A binder for this site had to solve a problem of mixed chemistry: how to cover exposed nonpolar side chains on a small helical protein while accommodating the acidic groups beside them. The target was a carrier domain-containing protein from Actinomycetes, possibly a single domain of it, and the binder was a nanobody of 121 residues. Every structure and binding effect described here was computed, and none was measured.

Target sequence: MPQHDTRPEPDHQRVEDTVLDLLAEILYVERDTVRSDTEFTAQGLDSILAVEYLAQVHEALGVKVTLEELHDLGTPGALAARVRQAPAGTGAGHGPHREGREGAV

Starting nanobody: QVQLVESGGRLVQTGGSLRLSCAASGDTDHIGIPGWFRQAPGKEREFVAAIMWDADFTYYADSVAGRFTISRDNAKNTVALQMNSLKPEDTAIYYCAALGRRQGGRPEYYWGQGTQVTVSS

Computed backbone of the complex, before any changes:
């Protein structure tokens, strides 16, 4: 039972790195131009690019995030934090409303 | 070059249903993510739904989730939007759109000319 400040393991850093790597790839920009603390829309992520981006996030990290949730999160850093809170697979089980299979988380 | 043509827009009553279709032609192998947007009078164009051409991922705006269903038929190069439980606030011009596949650069958008949907009280 360590009570010390056990920082989250390298997977926290890996999640944020993955979120930023995917964003740079989707936007077709150099990796060092994307920022974790800048709004997705200010970095050029529009709604359809966001669809592709979120699909790649789901494939890489196992978490399904809705477009509304992405807009509410606002930044890659917030998305990374949200992904860490939802272990792999949990988003796939949350049904959207009646007809869609996609939805929150 | 991809051309998108919408069809199916018309006047329907509140609570009704309507199916829109979008036919793609030209270099359809370049379609990556087709979808639908809409623009109501005096408002900005807003996202409605999208589907990946090669995967079973669909995305919906919260305002339509549970009421609208997007689907695709790759053999016919078509994308459809089934709209149920329609409300007056769904009144808009509906545009078919597609984001092209990535081919070593920023993918291009393709847009249709729109089809009018009017939902009456």
């Amino acid at each position: 039972m360590p009570q010390h400040d056990t920082r989250p393991e390298p997977d926290h850093q890996r999640v944020e790195d993955t979120v930023l790597d995917l964003l740079a790839e989707i936007l077709y920009v150099e990796r060092d131009t994307v920022r974790s603390d800048t709004e997705f829309t200010a970095q050029g992520l529009d709604s359809i690019l966001a669809v592709e981006y979120l699909a790649q996030v789901h494939e890489a990290l196992g978490v399904k995030v809705t477009l509304e949730e992405l807009h509410d999160l606002g930044t890659p850093g917030a998305l990374a934090a949200r992904v860490r809170q939802a272990p792999a697979g949990t988003g796939a089980g949350h049904g959207p409303h009646r007809e869609g299979r996609e939805g929150a988380v | 070059q991809v051309q998108l043509v919408e069809s199916g827009g018309r006047l329907v009553q509140t609570g009704g249903s309507l199916r829109l279709s979008c036919a793609a032609s030209g270099d359809t192998d370049h379609i990556g993510i087709p979808g639908w947007f809409r623009q109501a009078p005096g408002k900005e164009r807003e996202f409605v739904a999208a589907i990946m051409w090669d995967a079973d991922f669909t995305y919906y705006a919260d305002s339509v989730a549970g009421r609208f269903t997007i689907s695709r038929d790759n053999a016919k190069n078509t994308v459809a939007l089934q709209m149920n439980s329609l409300k007056p606030e769904d009144t808009a011009i509906y545009y078919c759109a597609a984001l092209g596949r990535r081919q070593g650069g920023r993918p291009e958008y393709y847009w249709g000319q729109g089809t009018q949907v009017t939902v009456s009280s």

Residues are numbered sequentially along each chain, without an antibody numbering scheme. In the starting model, the nanobody's CDR1 and framework met the target around I48 and V51, CDR2 lay over target A55, and CDR3 reached toward target I26, Y28, D46 and E52. Each step made one change to the nanobody and was compared with the running best.

The first change was F57L in CDR2, where the phenylalanine rested against target A55 and H58. Compared with the starting design, the binder showed a predicted gain in affinity. Leucine kept these partners and added target K64, while binder Y59 settled against target A55 and binder R106 against target Y28. A smaller, flexible nonpolar group probably fitted here more easily than a flat ring. F57L was carried forward.

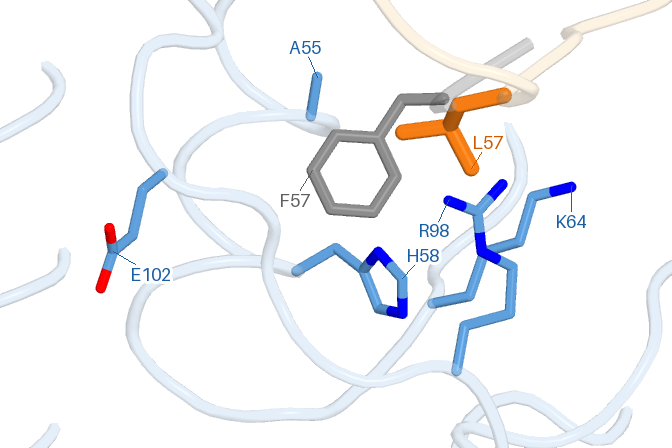
F57L beside target A55, H58 and K64, with the old side chain in gray, the new one in orange and target residues in blue. Throughout, dashed lines are the polar contacts of just the one model drawn; the discussion ignores those that don't recur across predictions.

Next came I33V in CDR1, where isoleucine touched target V51 and E52 in the running best. The calculation suggested better binding. Valine touched these and target I48, and binder Y59 made contact with target L67. Removing one carbon may have let the surfaces sit together more comfortably. I33V was kept.

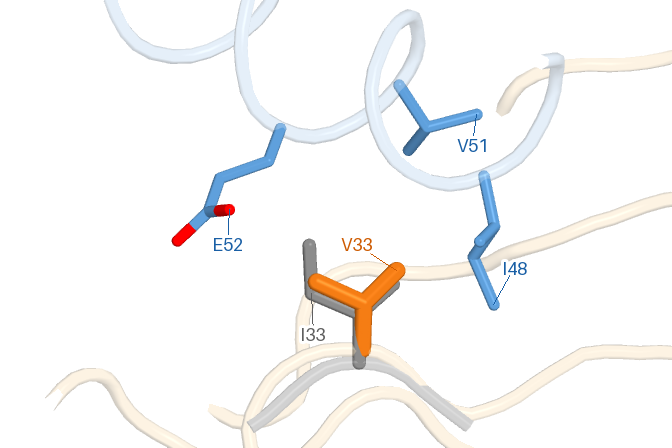
I33V with target I48, V51 and E52.

D56G removed a CDR2 side chain that had no lasting contact with the target. On this prediction, the change would make binding weaker. Glycine found no partner either, and neighboring L57 lost its contact with target A55, suggesting an indirect effect through the loop. Aspartate stayed.

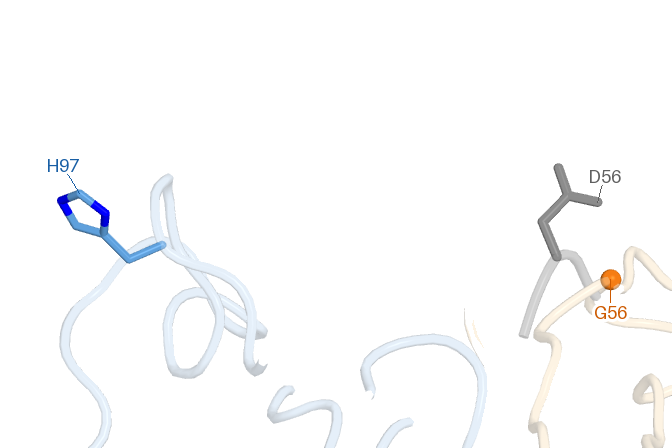
D56G, shown with target H97.

D56N replaced the same noncontacting aspartate with its neutral amide. Relative to the running best, predicted binding deteriorated sharply. Asparagine also made no steady contact, and binder L57 again came away from target A55. The contacts did not explain why so modest a change cost so much, and it was discarded.

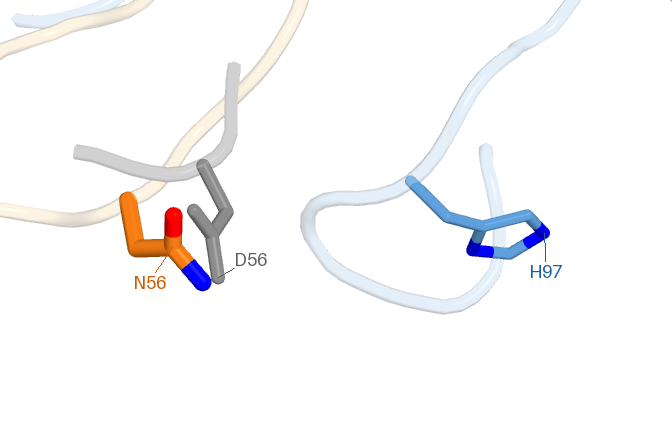
D56N, shown with target H97.

In CDR3, Y109W replaced a tyrosine that hydrogen-bonded to target D46 and lay against D46 and I48. Modelled binding declined, and the change was dropped. Tryptophan covered target I48 and L49 but lost the bond to D46. The pose shifted, and binder R101 took over from R102 at target I26 and E52. Tyrosine's hydroxyl was probably well placed for the carboxylate, although the shift made the cause hard to isolate.

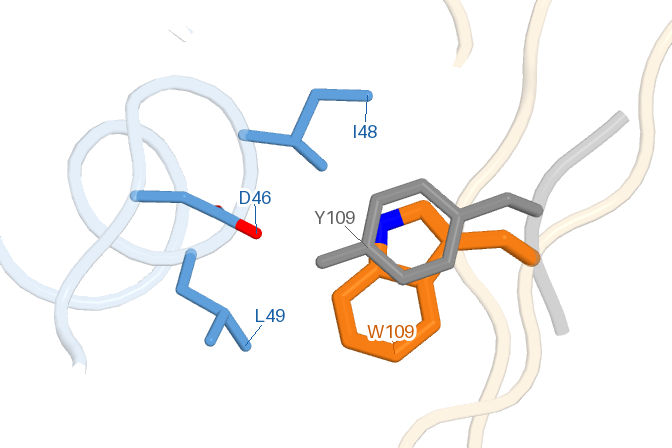
Y109W with target D46, I48 and L49.

G105A added a methyl group to a CDR3 glycine that only grazed target Y28. Against the running best, this binder showed a predicted loss of affinity. Alanine's backbone hydrogen-bonded to target Y28, and binder F37 met target S47, but the pose moved. Binder R101 replaced R102 at target I26 without replacing its salt bridge to target E52, which may have outweighed the new bond. Glycine was retained.

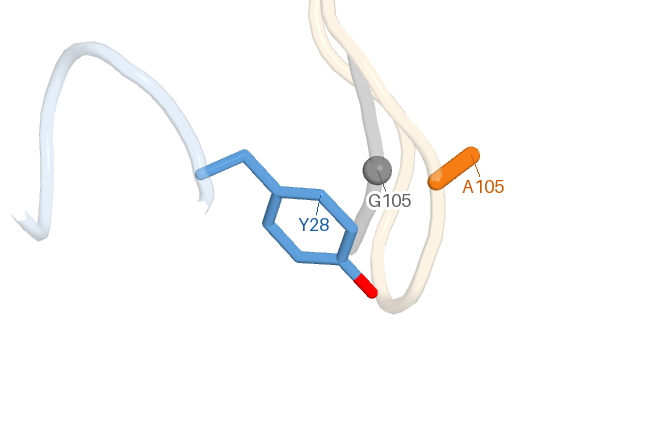
G105A beside target Y28.

G104F altered the adjacent glycine, whose backbone hydrogen-bonded to target Y28. Evaluation suggested poorer binding, so the change was set aside. Phenylalanine made no stable contact, binder V33 lost touch with target V51, and binder R106 lost a hydrogen bond to the backbone of target L27. The loop may have needed glycine's conformational freedom to lie against the target.

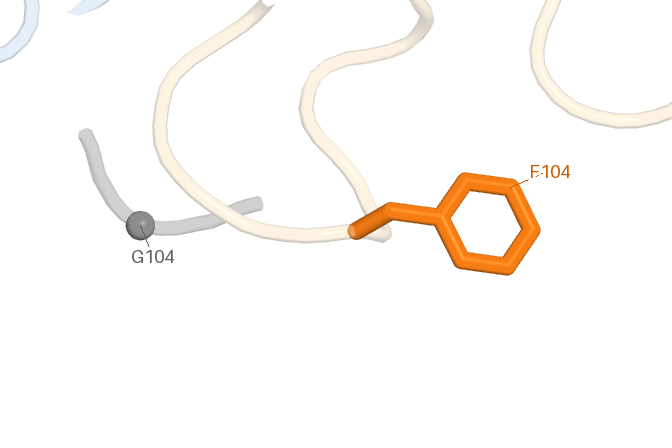
G104F, with the old binder laid onto the new pose and no target residue near enough to draw.

D56S put a small hydroxyl side chain in place of the CDR2 aspartate, which still had no steady partner. On this prediction, binding would be about the same. Serine also stayed clear of the target, while binder R101 displaced R102 at target I26 and E52, without the salt bridge. A negative charge was thus apparently dispensable at position 56. Unlike glycine and asparagine, serine preserved the contact of binder L57 with target A55, perhaps by maintaining the loop's shape. The running best was unchanged.

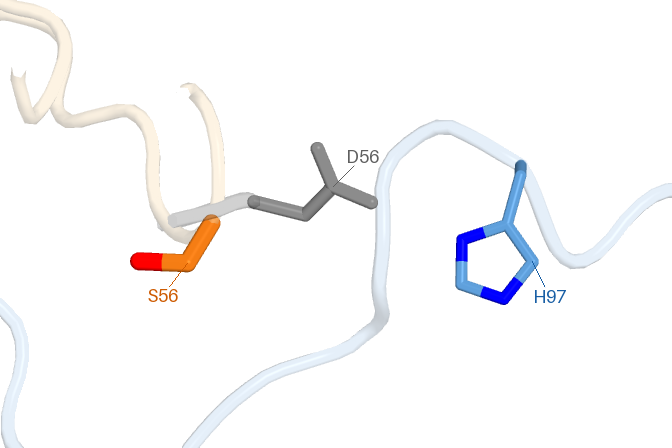
D56S, shown with target H97.

L57Q placed a polar amide where leucine lay against target A55 and K64. Predicted binding fell relative to the running best. Glutamine merely brushed target A55 and H58, and binder Y59 lost contact with target K64. Alanine's methyl and lysine's hydrocarbon stem probably favored a nonpolar partner, and leucine stayed.

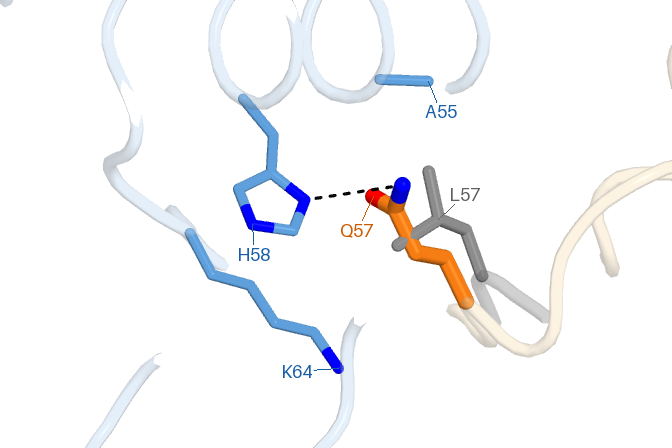
L57Q with target A55, H58 and K64.

R106P replaced a CDR3 arginine that leaned on target Y28 and hydrogen-bonded to the backbone of target L27. Computed binding improved, and the change was adopted. Proline gave up that bond but kept the contact with Y28, plausibly offering the aromatic ring a compact nonpolar surface. Binder R101 also took over R102's hydrogen bond and packing at target I26 and its salt bridge with target E52. That exchange had accompanied Y109W too, so it did not by itself guarantee a gain.

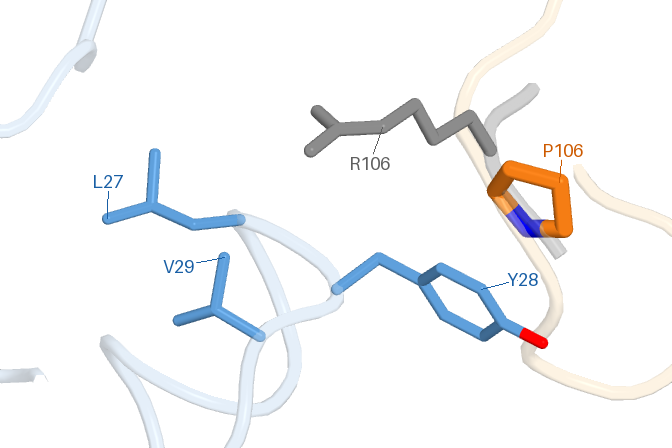
R106P with target L27, Y28 and V29.

D54R reversed the charge of a CDR2 residue with no persistent target contact. Compared with the running best, the binder showed higher predicted affinity. Arginine made no steady contact either, so the contacts offered no explanation. A longer-range attraction to the acidic target was one possibility. D54R was carried forward.

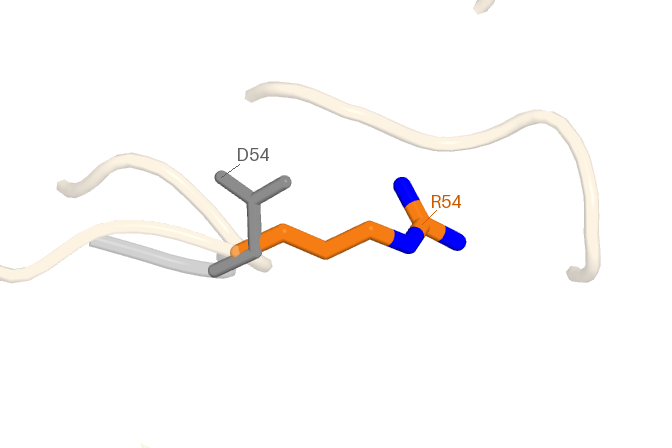
D54R, with no target residue close enough to be drawn.

L99S shortened a CDR3 leucine that spanned target I48, L49 and E52. The calculation suggested much poorer binding. Serine touched only I48. New hydrogen bonds, from binder R101 to the backbone of target E25 and from the backbone of binder G104 to target Y28, apparently could not repay the loss of nonpolar cover. The change was rejected.

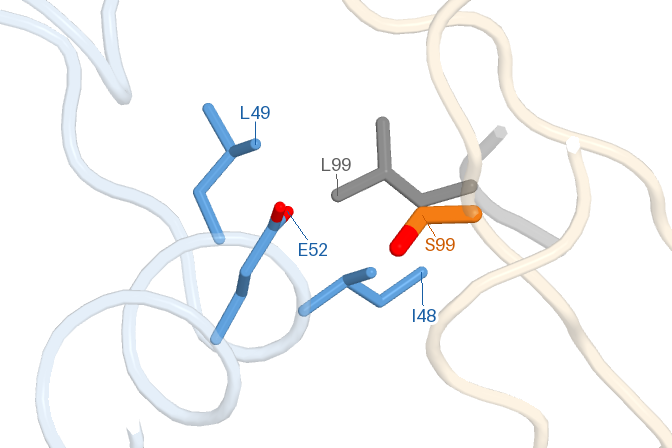
L99S with target I48, L49 and E52.

Y59I replaced a CDR2 tyrosine that lay across target V51, L54, K64 and L67 and hydrogen-bonded to the backbone of target A55. On this prediction, binding would become far weaker. Isoleucine retained only V51 and L67, and binder L57 lost target K64. Being hydrophobic was evidently insufficient: the position probably needed the ring's reach, its hydroxyl or both. Tyrosine remained.

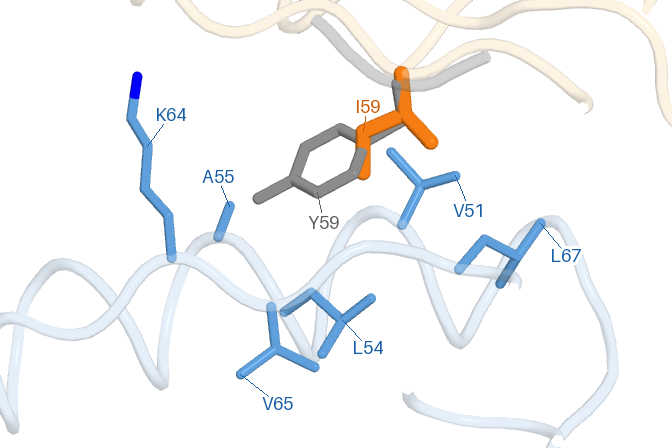
Y59I among target V51, L54, A55, K64, V65 and L67.

L57Y introduced an aromatic ring where leucine now touched target A55, H58 and K64. Relative to the running best, modelled binding worsened. Tyrosine kept those partners and hydrogen-bonded to H58, but the pose shifted. Binder V33 lost target E52, and binder F47 and A50 lost target V51. A local bond seemed to have come at the expense of the wider fit, consistent with the earlier preference for leucine over phenylalanine. Leucine was kept.

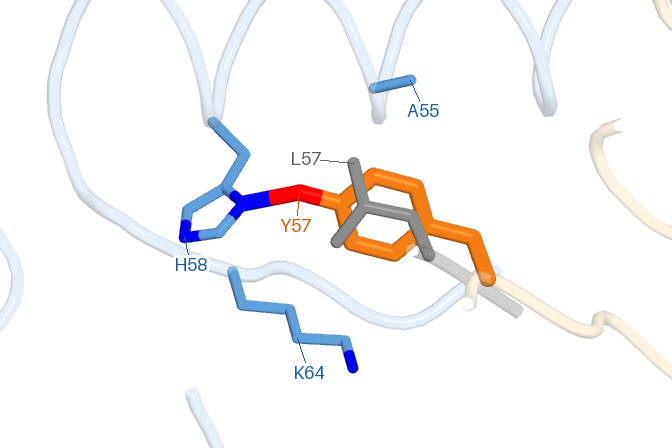
L57Y with target A55, H58 and K64.

V33I restored the original CDR1 residue where valine met target I48, V51 and E52. Predicted binding deteriorated, and valine stayed. Isoleucine touched the same residues, so the earlier gain was unlikely to have come simply from reaching I48. A subtler preference for the smaller side chain fitted both results.

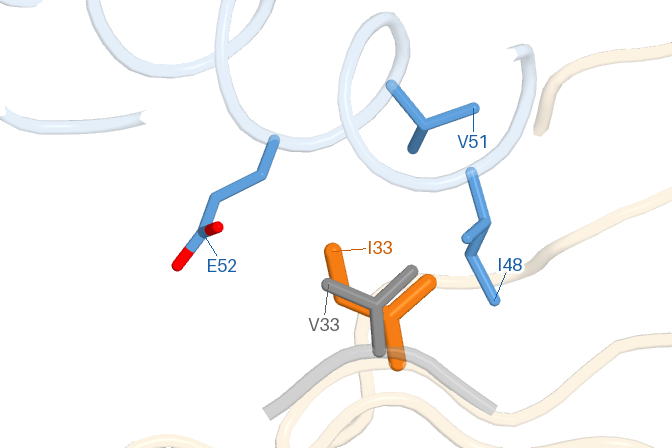
V33I with target I48, V51 and E52.

L99V exchanged the leucine against target I48, L49 and E52 for a shorter nonpolar residue. The binder showed a computed loss of affinity compared with the running best, and the change was not kept. Like serine, valine reached only I48, although its penalty was smaller. Together, these steps suggested that both length and nonpolar character mattered here.

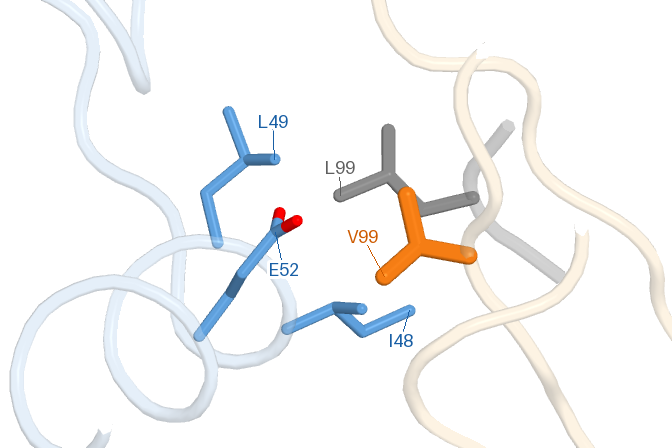
L99V with target I48, L49 and E52.

P106T put a small polar residue in place of the proline resting on target Y28. Evaluation pointed to poorer binding. Threonine still touched Y28, so the loss might have reflected a less favorable surface against the ring. Proline was retained.

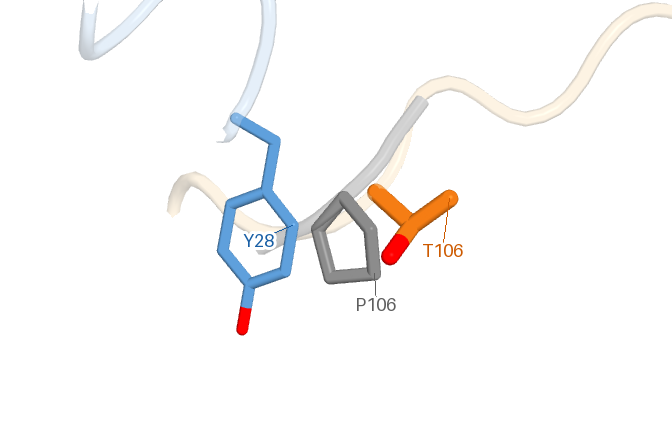
P106T beside target Y28.

P106L offered target Y28 a leucine instead of that proline. On this prediction, binding would be essentially no different, and proline stayed. Leucine kept the contact with Y28. Since it matched proline while threonine and arginine fell short, nonpolar character explained the position better than backbone rigidity did.

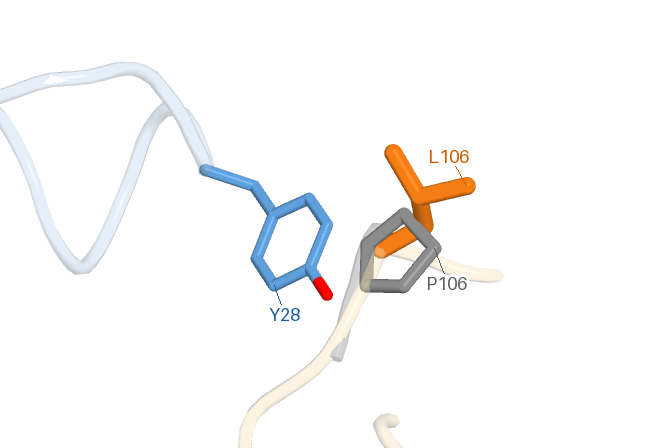
P106L beside target Y28.

R101Y replaced the CDR3 arginine that lay against target I26, hydrogen-bonded to its backbone and formed a salt bridge with target E52. Predicted binding dropped steeply relative to the running best, and the change was discarded. The model gave no reliable pose, so no new contacts could be assigned. Losing the charged link to E52 was a plausible cause, though it could not be separated from the other effects of inserting a ring.

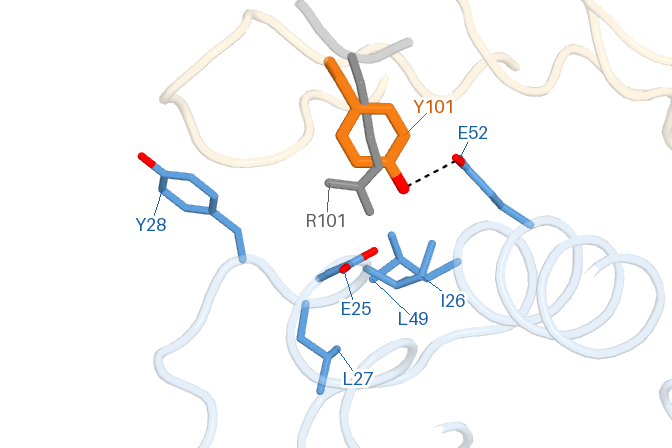
R101Y with target E25, I26, L27, Y28, L49 and E52.

The best design overall carried I33V/D54R/F57L/R106P. Its predicted binding was far better than that of the starting nanobody, and its interface was modelled with confidence.

Final nanobody: QVQLVESGGRLVQTGGSLRLSCAASGDTDHIGVPGWFRQAPGKEREFVAAIMWRADLTYYADSVAGRFTISRDNAKNTVALQMNSLKPEDTAIYYCAALGRRQGGPPEYYWGQGTQVTVSS

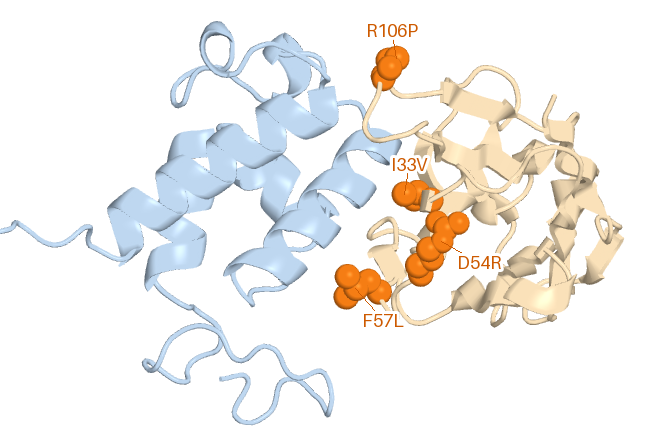
The final complex, with the target in pale blue, the binder in pale orange and side chains that differ from the start as orange spheres.

For this target, the predictions favored well-fitted nonpolar cover with precisely placed polar groups. The strongest dependencies were on binder L99, long enough to span target I48 and L49; binder Y59, covering target V51, L54 and L67 while bonding to the backbone of target A55; and binder R101, linking target I26 and E52. They also favored tyrosine at binder position 109 for target D46, valine at 33, leucine at 57, proline or leucine at 106 against target Y28, and arginine over aspartate at 54. Framework F37 and F47 supplied further nonpolar contacts but were never varied, nor was binder D62, which sat near the like charge of target E68.

The predictions argued against shortening the side chains at binder positions 59 and 99, removing the arginine at 101, enlarging those at 33 or 109, and placing rings or a polar amide at 57. Away from the main side-chain contacts, they favored leaving G104 and G105 alone and keeping aspartate or serine at 56, avoiding glycine and especially asparagine.